# A minibinder for a universal stress protein from Acidithiobacillus

The target is a universal stress family protein from Acidithiobacillus, and the sequence shown may be only one of its domains.

Target sequence: MFNQILLAADGSDASAAAVATAIGLAREQRAQLLVVHVVDVYAMYFATPESIDFLVAAGEGILKAVQDQALQSGVVAHTKLLQSDVGGRHISELIIDESNAWPADLVIIGSHGRRGLNHFLIGSVAEGVCQRARTPVLLSR

The binder is a 74-residue minibinder, and the rounds below begin from this design.

Starting binder sequence: SIVKIIAIIVKPDGSTQIEEVEVPTGYKNTILVEPLKDDYKLLVYIDKDGNLVVKVVDKDNKEVKAKIKIRRLN

Computed backbone of the complex, before any changes:
């Protein structure tokens, strides 16, 4: 059913549940797994090359940890670091652009937050992904 | 597990819109959000009692009237 699963990861506890779900589903479906992380330099008032390098290194660490976890379950995960720009695209737009370009047939993302989705509180990034997605989105809590 | 869901959506003008999707189920602590035509969305999740819940919401995430039919594909 699913062949190309995109997982958005941020290293949080909510993201950890989404990571486990994505790896399990990718193994079950024998799907390709692409893990993305967004470095949000747009949130910085004053960005230096050193502060950007630090965020990039942290993001690469998150992706490597997920890739290693996937491999322990027999899943080869591809990774891609996405970086926001000063032009102001939202994190959810970057995730959706990647899901359309790869392409994904499922997007998985963690969903803790204070925005409503019927009876559920989800994060603003997750809400933005659900509003823009052309694929099913699996919200993991 | 993968199920086929047929949603018969009752629009405000009284007409119906039929959507057919195949979705994964059985993942605890998840909510599946499937985009449908005309900015409707299908929500699929397991409630606290273990029941499979399927709803249709509009672009503002407000529940709309729909008849739901569920069929296992295996």
């Amino acid at each position: 059913m699913f062949n190309q699963i995109l997982l958005a990861a941020d290293g949080s506890d909510a993201s950890a549940a989404a990571v486990a779900t994505a790896i399990g589903l990718a193994r079950e479906q024998r799907a390709q797994l692409l893990v993305v992380h967004v470095v949000d330099v747009y949130a910085m008032y004053f960005a230096t090359p050193e502060s950007i390098d630090f965020l990039v290194a942290a993001g690469e660490g998150i992706l490597k940890a997920v890739q290693d976890q996937a491999l322990q379950s027999g899943v080869v995960a591809h990774t891609k670091l996405l970086q926001s720009d000063v032009g102001g695209r939202h994190i959810s737009e970057l995730i959706i652009d990647e899901s359309n370009a790869w392409p994904a047939d499922l997007v998985i993302i963690g969903s803790h937050g204070r925005r409503g989705l019927n009876h559920f509180l989800i994060g603003s990034v997750a809400e933005g992904v659900c509003q823009r997605a052309r694929t099913p989105v699996l919200l993991s809590r | 597990s993968i199920v086929k869901i047929i949603a018969i959506i009752v629009k405000p003008d009284g007409s119906t819109q039929i959507e057919e999707v195949e979705v994964p189920t059985g993942y605890k602590n998840t909510i599946l959000v499937e985009p449908l035509k005309d900015d409707y969305k299908l929500l699929v999740y397991i409630d606290k009692d273990g029941n499979l819940v399927v709803k249709v919401v509009d672009k503002d995430n407000k529940e709309v009237k729909a008849k739901i039919k569920i069929r296992r594909l295996n």

The site centers on an exposed run of target strand, Val137 to Ser140, ending at Arg141. Binder strand 3 lines up beside it: binder Ile31 and Val33 make backbone hydrogen bonds with target Leu139 and Val137, while binder Leu32 packs against target Leu138. To one side, binder Pro24 and Tyr27 reach target Phe2, Leu25 and Glu28. To the other, binder Leu43, Lys55, Val57 and Asn61 cover target Leu117 and Asn118, and binder Tyr45 meets target Phe120.

Both the structures and the effects on binding described here are computed, not measured at the bench. Each round changes the parent, meaning the best design so far, and a mutation is carried forward only if the prediction improves.

## Round 1: Ile31Ser/Asn61Met

Binder Ile31 sits mid-strand, packed on target Phe120 and Leu139 and paired with Leu139 through its backbone. Binder Asn61, in a loop, rests on target Leu117. Swap in Ile31Ser/Asn61Met and the binder ends up much weaker, by prediction, so the parent stays. The model finds no reliable placement for either new side chain. Serine offers far less nonpolar surface than isoleucine, which may contribute, but the two mutations can't be separated here.

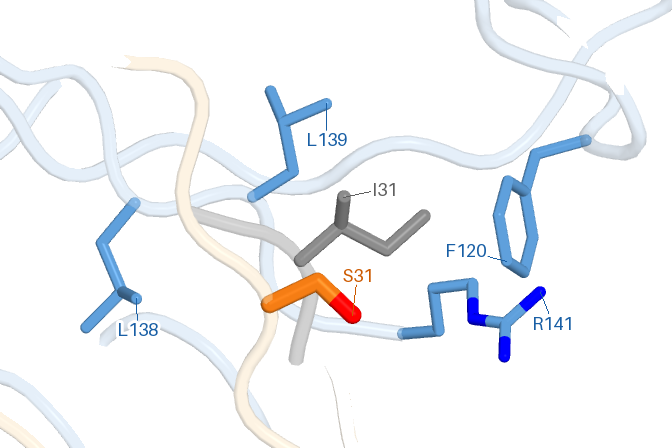
Binder mutation Ile31Ser laid onto the parent's pose, with the old side chain gray, the new one orange, and target Phe120, Leu138, Leu139 and Arg141 blue. Only one of the repeated predictions is pictured each time, with dashes for its possible hydrogen bonds; the text follows the consensus of the predictions, so the two can differ.

## Round 2: Pro35Asp

Binder Pro35, at the end of strand 3, packs on target Arg134 and Thr135. The Pro35Asp variant is predicted to engage the target far less strongly than the parent does, and the parent is kept. Aspartate's position at the interface is left uncertain. The likely problem is that a small charged group replaces a nonpolar contact, and having target Arg134 nearby doesn't rescue it.

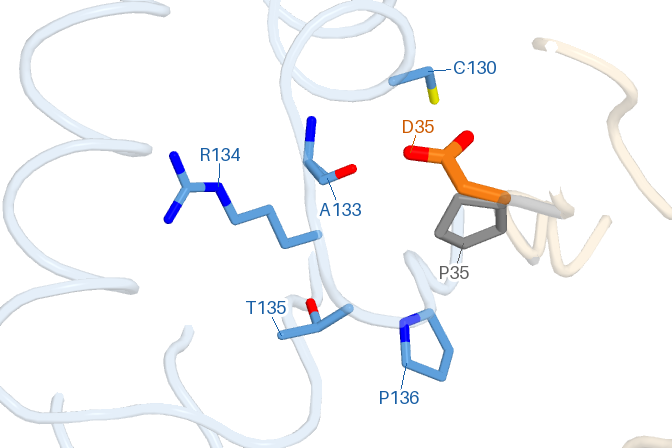
Binder mutation Pro35Asp laid onto the parent's pose, with target Cys130, Ala133, Arg134, Thr135 and Pro136.

## Round 3: Lys41Glu

Binder Lys41, on strand 4, only grazes target Leu117, Cys130 and Gln131. For the Lys41Glu variant, the predicted strength of binding shrinks sharply, and the parent stands. The glutamate can't be placed with confidence. Such light contacts don't explain so large a drop; loss of the lysine's positive charge may be part of it.

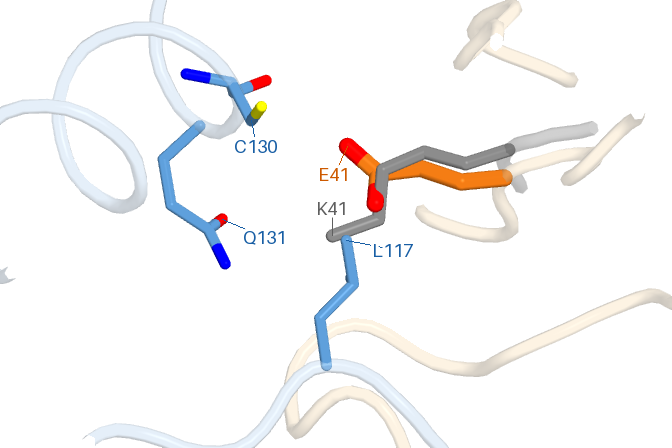
Binder mutation Lys41Glu laid onto the parent's pose, with target Leu117, Cys130 and Gln131.

## Round 4: Asn29Gln

Binder Asn29 lies in the loop leading into strand 3, where its backbone hydrogen-bonds with the backbone of target Arg141. With the parent as the baseline, Asn29Gln keeps predicted affinity for the target about level, so it is not carried forward. The backbone pairing with Arg141 remains. Glutamine is the same kind of uncharged amide, one carbon longer, which probably explains why little changes.

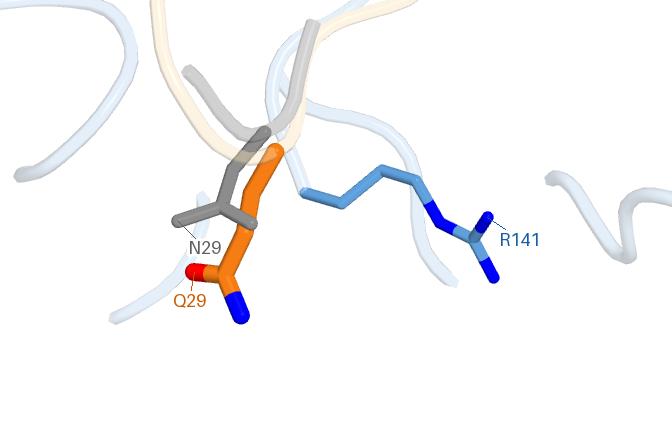
Binder mutation Asn29Gln, with target Arg141.

## Round 5: Lys41Gln

Lys41 changes again, this time to a neutral side chain of similar length. Its contacts in the parent are still the slight ones with target Leu117, Cys130 and Gln131. Lys41Gln is likely, relative to the parent, strongly detrimental to binding the target, and the parent remains. Again the model gives no dependable position for the new residue. Glutamine is polar but uncharged, so the result fits the idea that the positive charge matters, though the contacts alone don't show why.

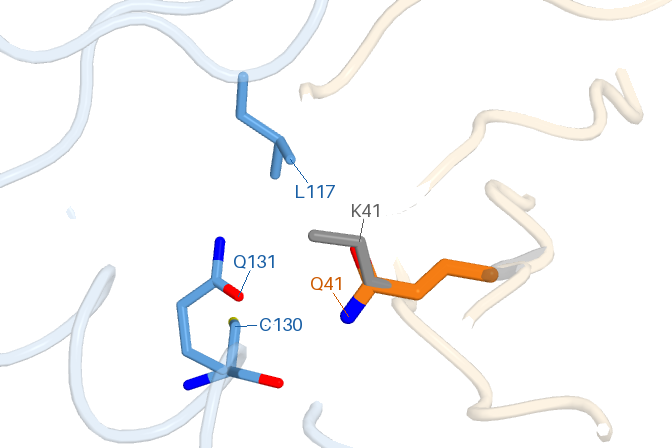
Binder mutation Lys41Gln laid onto the parent's pose, with target Leu117, Cys130 and Gln131.

## Round 6: Asn61Asp

Here binder Asn61, which packs on target Leu117, changes alone. What is modeled is Asn61Asp, and it appears to leave binding to the target essentially unaffected; the parent is retained. Aspartate keeps only a light touch on Leu117, while binder Ile2 now packs on target Gln29 and binder Tyr27 on target Thr21. Aspartate is close to asparagine in size, and these small gains may offset the thinner contact.

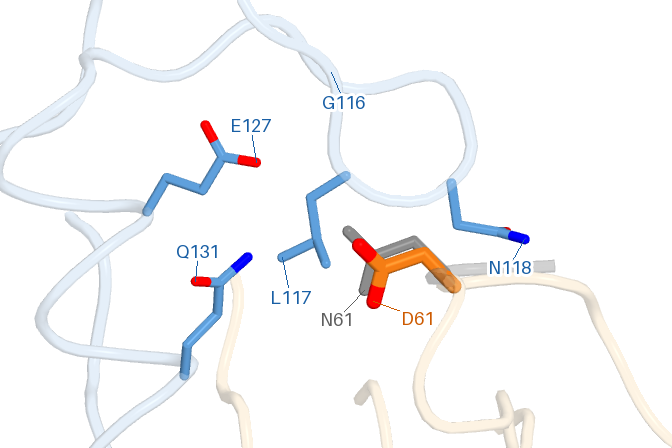
Binder mutation Asn61Asp, with target Gly116, Leu117, Asn118, Glu127 and Gln131.

## Round 7: Asn29Arg

Binder Asn29, still joined to target Arg141 through its backbone, now becomes a long, positively charged residue. Swap in Asn29Arg and the binder ends up much weaker in the prediction, leaving the parent in place. The arginine has no trustworthy pose. Two positive charges close together, binder Arg29 and target Arg141, probably repel.

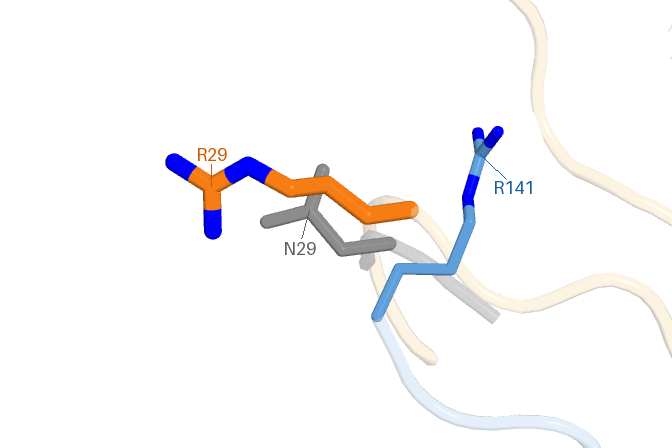
Binder mutation Asn29Arg laid onto the parent's pose, with target Arg141.

## Round 8: Pro24Glu

Binder Pro24, at the end of strand 2, packs on target Phe2. The Pro24Glu variant is expected to engage the target far less strongly than the parent does, so the parent carries on. Where the glutamate would sit is unclear. A charged side chain is a poor substitute for a nonpolar one beside an aromatic ring, which is the likely reason.

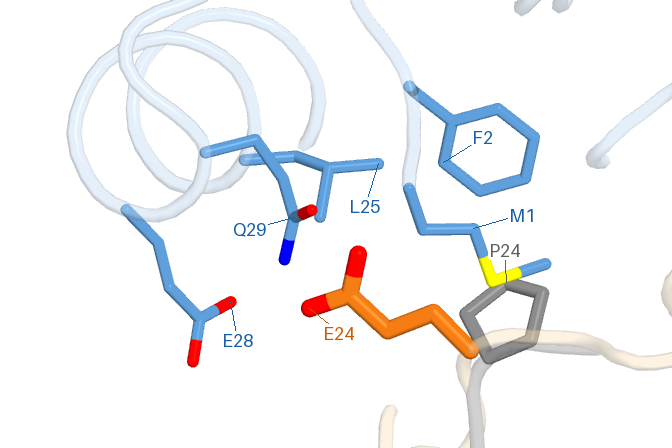
Binder mutation Pro24Glu laid onto the parent's pose, with target Met1, Phe2, Leu25, Glu28 and Gln29.

## Round 9: Ile31Val

Binder Ile31 changes on its own, losing one carbon. In the parent it packs on target Phe120 and Leu139 and shares the backbone pairing with Leu139. For the Ile31Val variant, the predicted strength of binding persists, and the parent is kept. Valine retains every one of those contacts, presumably because it is nearly as large and just as nonpolar.

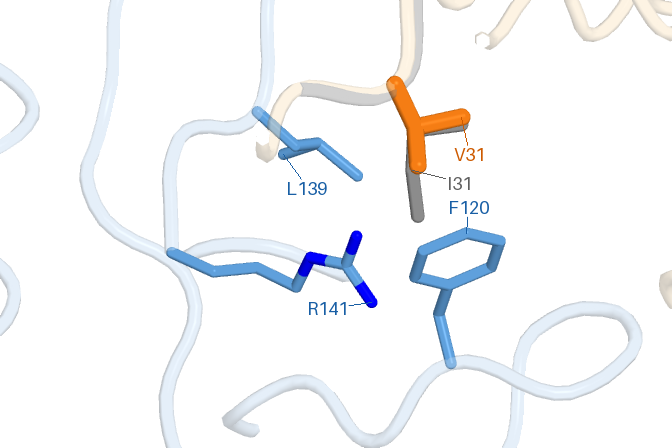
Binder mutation Ile31Val, with target Phe120, Leu139 and Arg141.

## Round 10: Asn29Tyr

Binder Asn29, with its backbone bond to target Arg141, is replaced by a large aromatic residue. With the parent as the baseline, Asn29Tyr lowers predicted affinity for the target, and the parent stays. The tyrosine is not confidently placed. Its bulk may be hard to fit here, whereas glutamine, much closer to asparagine in size, was tolerated.

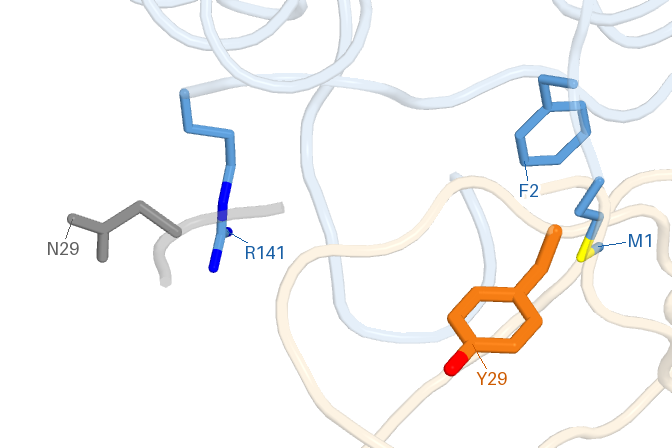
Binder mutation Asn29Tyr laid onto the parent's pose, with target Met1, Phe2 and Arg141.

## Round 11: Leu32Gly/Val57Tyr

Binder Leu32, on strand 3, packs on target Leu138; binder Val57, on strand 5, packs on target Asn118. Leu32Gly/Val57Tyr is likely, relative to the parent, highly detrimental to binding the target, and the parent holds. Neither replacement settles into a believable position. Glycine has no side chain to cover Leu138, a plausible cost, but the share due to Val57Tyr is unknown.

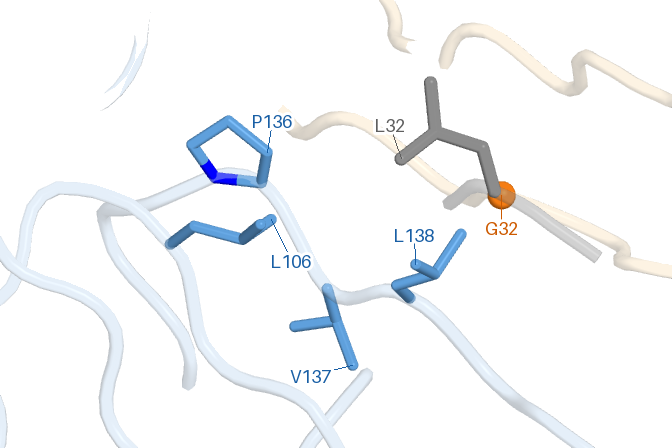
Binder mutation Leu32Gly, with target Leu106, Pro136, Val137 and Leu138.

## Round 12: Glu22Val

Binder Glu22, on strand 2, has no steady contact with the target. What is modeled is Glu22Val, and it appears to enhance binding to the target greatly, so this variant becomes the new parent. Valine lightly touches target Met1 and Phe2. Nearby, binder Pro24 now packs on target Leu25 and Leu106, and binder Ile2 on target Gln29. A nonpolar side chain probably suits this greasy patch better than a charged one.

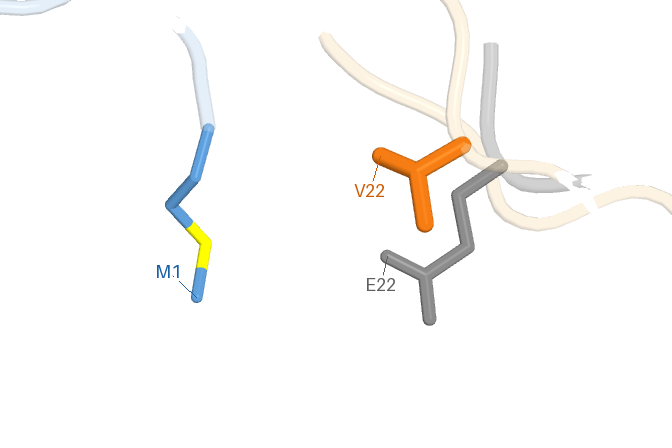
Binder mutation Glu22Val, with target Met1.

## Round 13: Lys55Ala

In the new parent, binder Lys55 on strand 5 lightly touches target Asn118 and His119. Swap in Lys55Ala and the binder ends up far weaker, according to the model, so the parent is unchanged. Alanine still brushes Asn118, and contacts even appear elsewhere: binder Ile31 with target Arg141, Leu43 with Leu117, and Val57 with Asn118. The contacts therefore don't account for the loss, though the missing length and charge of lysine may matter.

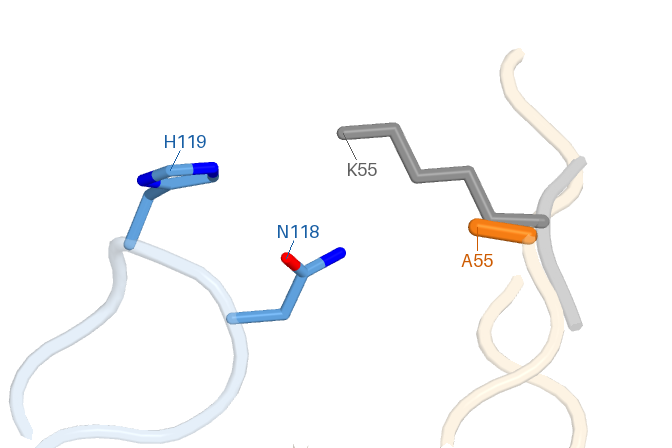
Binder mutation Lys55Ala, with target Asn118 and His119.

## Round 14: Tyr27Trp

Binder Tyr27, in the loop before strand 3, packs on target Thr21 and Leu25 and hydrogen-bonds to target Glu28. The Tyr27Trp variant is predicted to engage the target more strongly than the parent does, and it becomes the new parent. Tryptophan gives up Thr21 and the Glu28 bond, keeps Leu25 and adds Leu138. Its larger aromatic surface, shared between two leucines, probably outweighs the lost hydrogen bond.

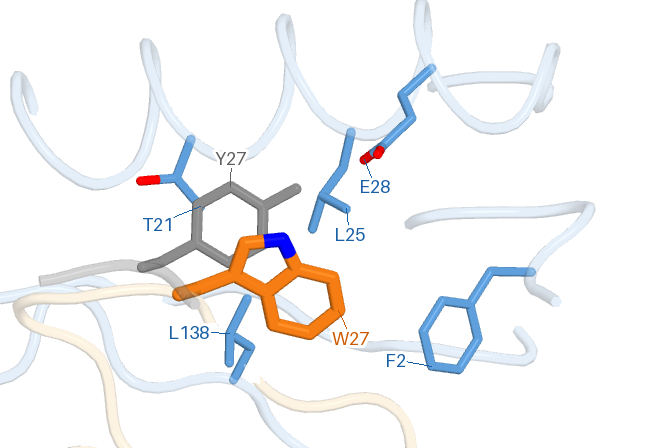
Binder mutation Tyr27Trp, with target Phe2, Thr21, Leu25, Glu28 and Leu138.

## Round 15: Glu34Val/Lys62Asn

Binder Glu34, on strand 3, makes slight contact with target Pro136, and binder Lys62, in a loop, has no steady contact. For the Glu34Val/Lys62Asn variant, the predicted strength of binding grows, and both mutations pass into the new parent. Valine touches Pro136 as lightly as glutamate did, and Asn62 still meets nothing steadily. The contacts don't explain the gain, nor can it be assigned to either mutation.

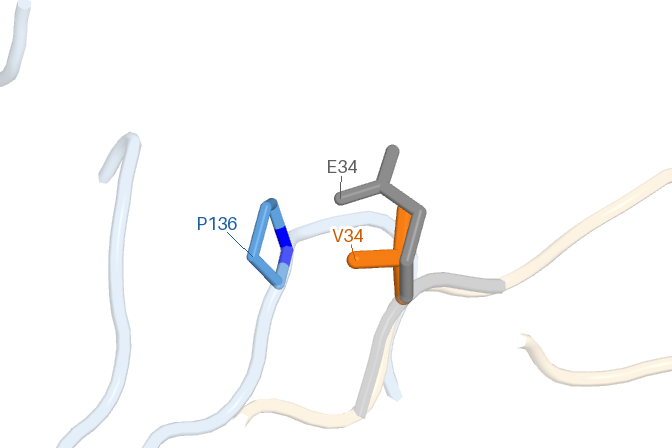
Binder mutation Glu34Val, with target Pro136.

## Round 16: Asn29Glu

Binder Asn29, paired through its backbone with target Arg141, now takes on a negative charge. With the parent as the baseline, Asn29Glu lowers predicted affinity for the target, and the parent stays. The backbone bond survives and a salt bridge to Arg141 forms. Binder Thr30 also packs on target Ser140, and Val34 on Pro136. However, binder Lys41 loses its hydrogen bond to target Gln131, and Asn61 loses its bond to the backbone of target Gly116. Those losses may outweigh the new salt bridge.

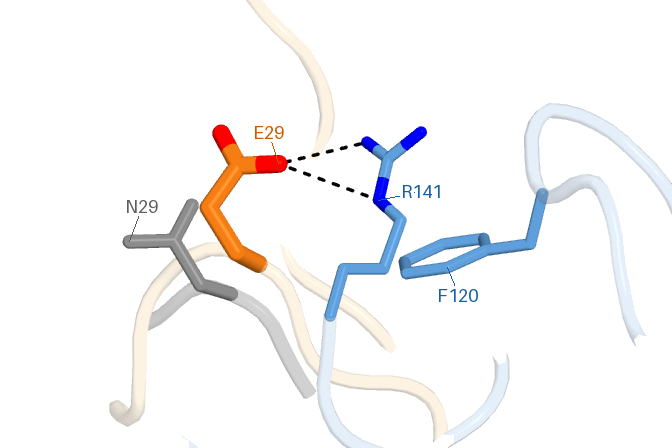
Binder mutation Asn29Glu, with target Phe120 and Arg141.

## Round 17: Leu32Lys

Binder Leu32, packed on target Leu138, changes alone to a long, charged residue. Leu32Lys is likely, relative to the parent, severely detrimental to binding the target, so the parent remains. The lysine lacks a convincing placement. A positive charge is a poor match for leucine, which probably explains the drop.

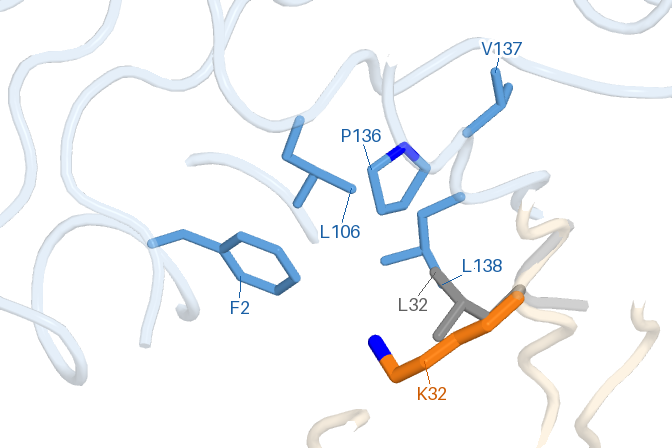
Binder mutation Leu32Lys laid onto the parent's pose, with target Phe2, Leu106, Pro136, Val137 and Leu138.

## The final design

The best design is the parent left by Glu34Val/Lys62Asn, which also carries Glu22Val and Tyr27Trp. It is predicted to bind far more strongly than the starting design, through a confidently modeled interface.

Final binder sequence: SIVKIIAIIVKPDGSTQIEEVVVPTGWKNTILVVPLKDDYKLLVYIDKDGNLVVKVVDKDNNEVKAKIKIRRLN

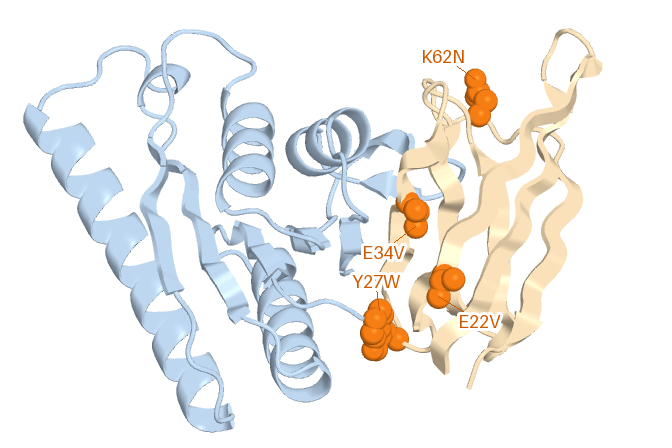
The whole final complex, with the target pale blue, the binder pale orange, and side chains that differ from the start shown as orange spheres.

## What this target wants from a binder

The predictions favor a binder strand laid along target Val137 to Arg141, with nonpolar side chains facing it. Binder position 31 wants a branched nonpolar residue, isoleucine or valine, against target Phe120 and Leu139. Position 32 wants leucine on target Leu138: lysine alone fails there, and glycine fails in a pair. Prolines at 24 and 35 look worth keeping, since an acidic residue at either is predicted to be costly.

Around target Met1, Phe2 and Leu25, the predictions favor valine over glutamate at position 22 and tryptophan over tyrosine at 27. At 29, an uncharged amide is the safe choice; arginine, glutamate and tyrosine all score as losses, even though glutamate gains a salt bridge. Lysines at 41 and 55 seem important beyond what their contacts show, and 61 accepts asparagine or aspartate. The benefit of Glu34Val/Lys62Asn belongs to the pair until each is tried alone. Above all, avoid placing charge against the nonpolar patches, and don't judge a mutation only by the contacts it gains.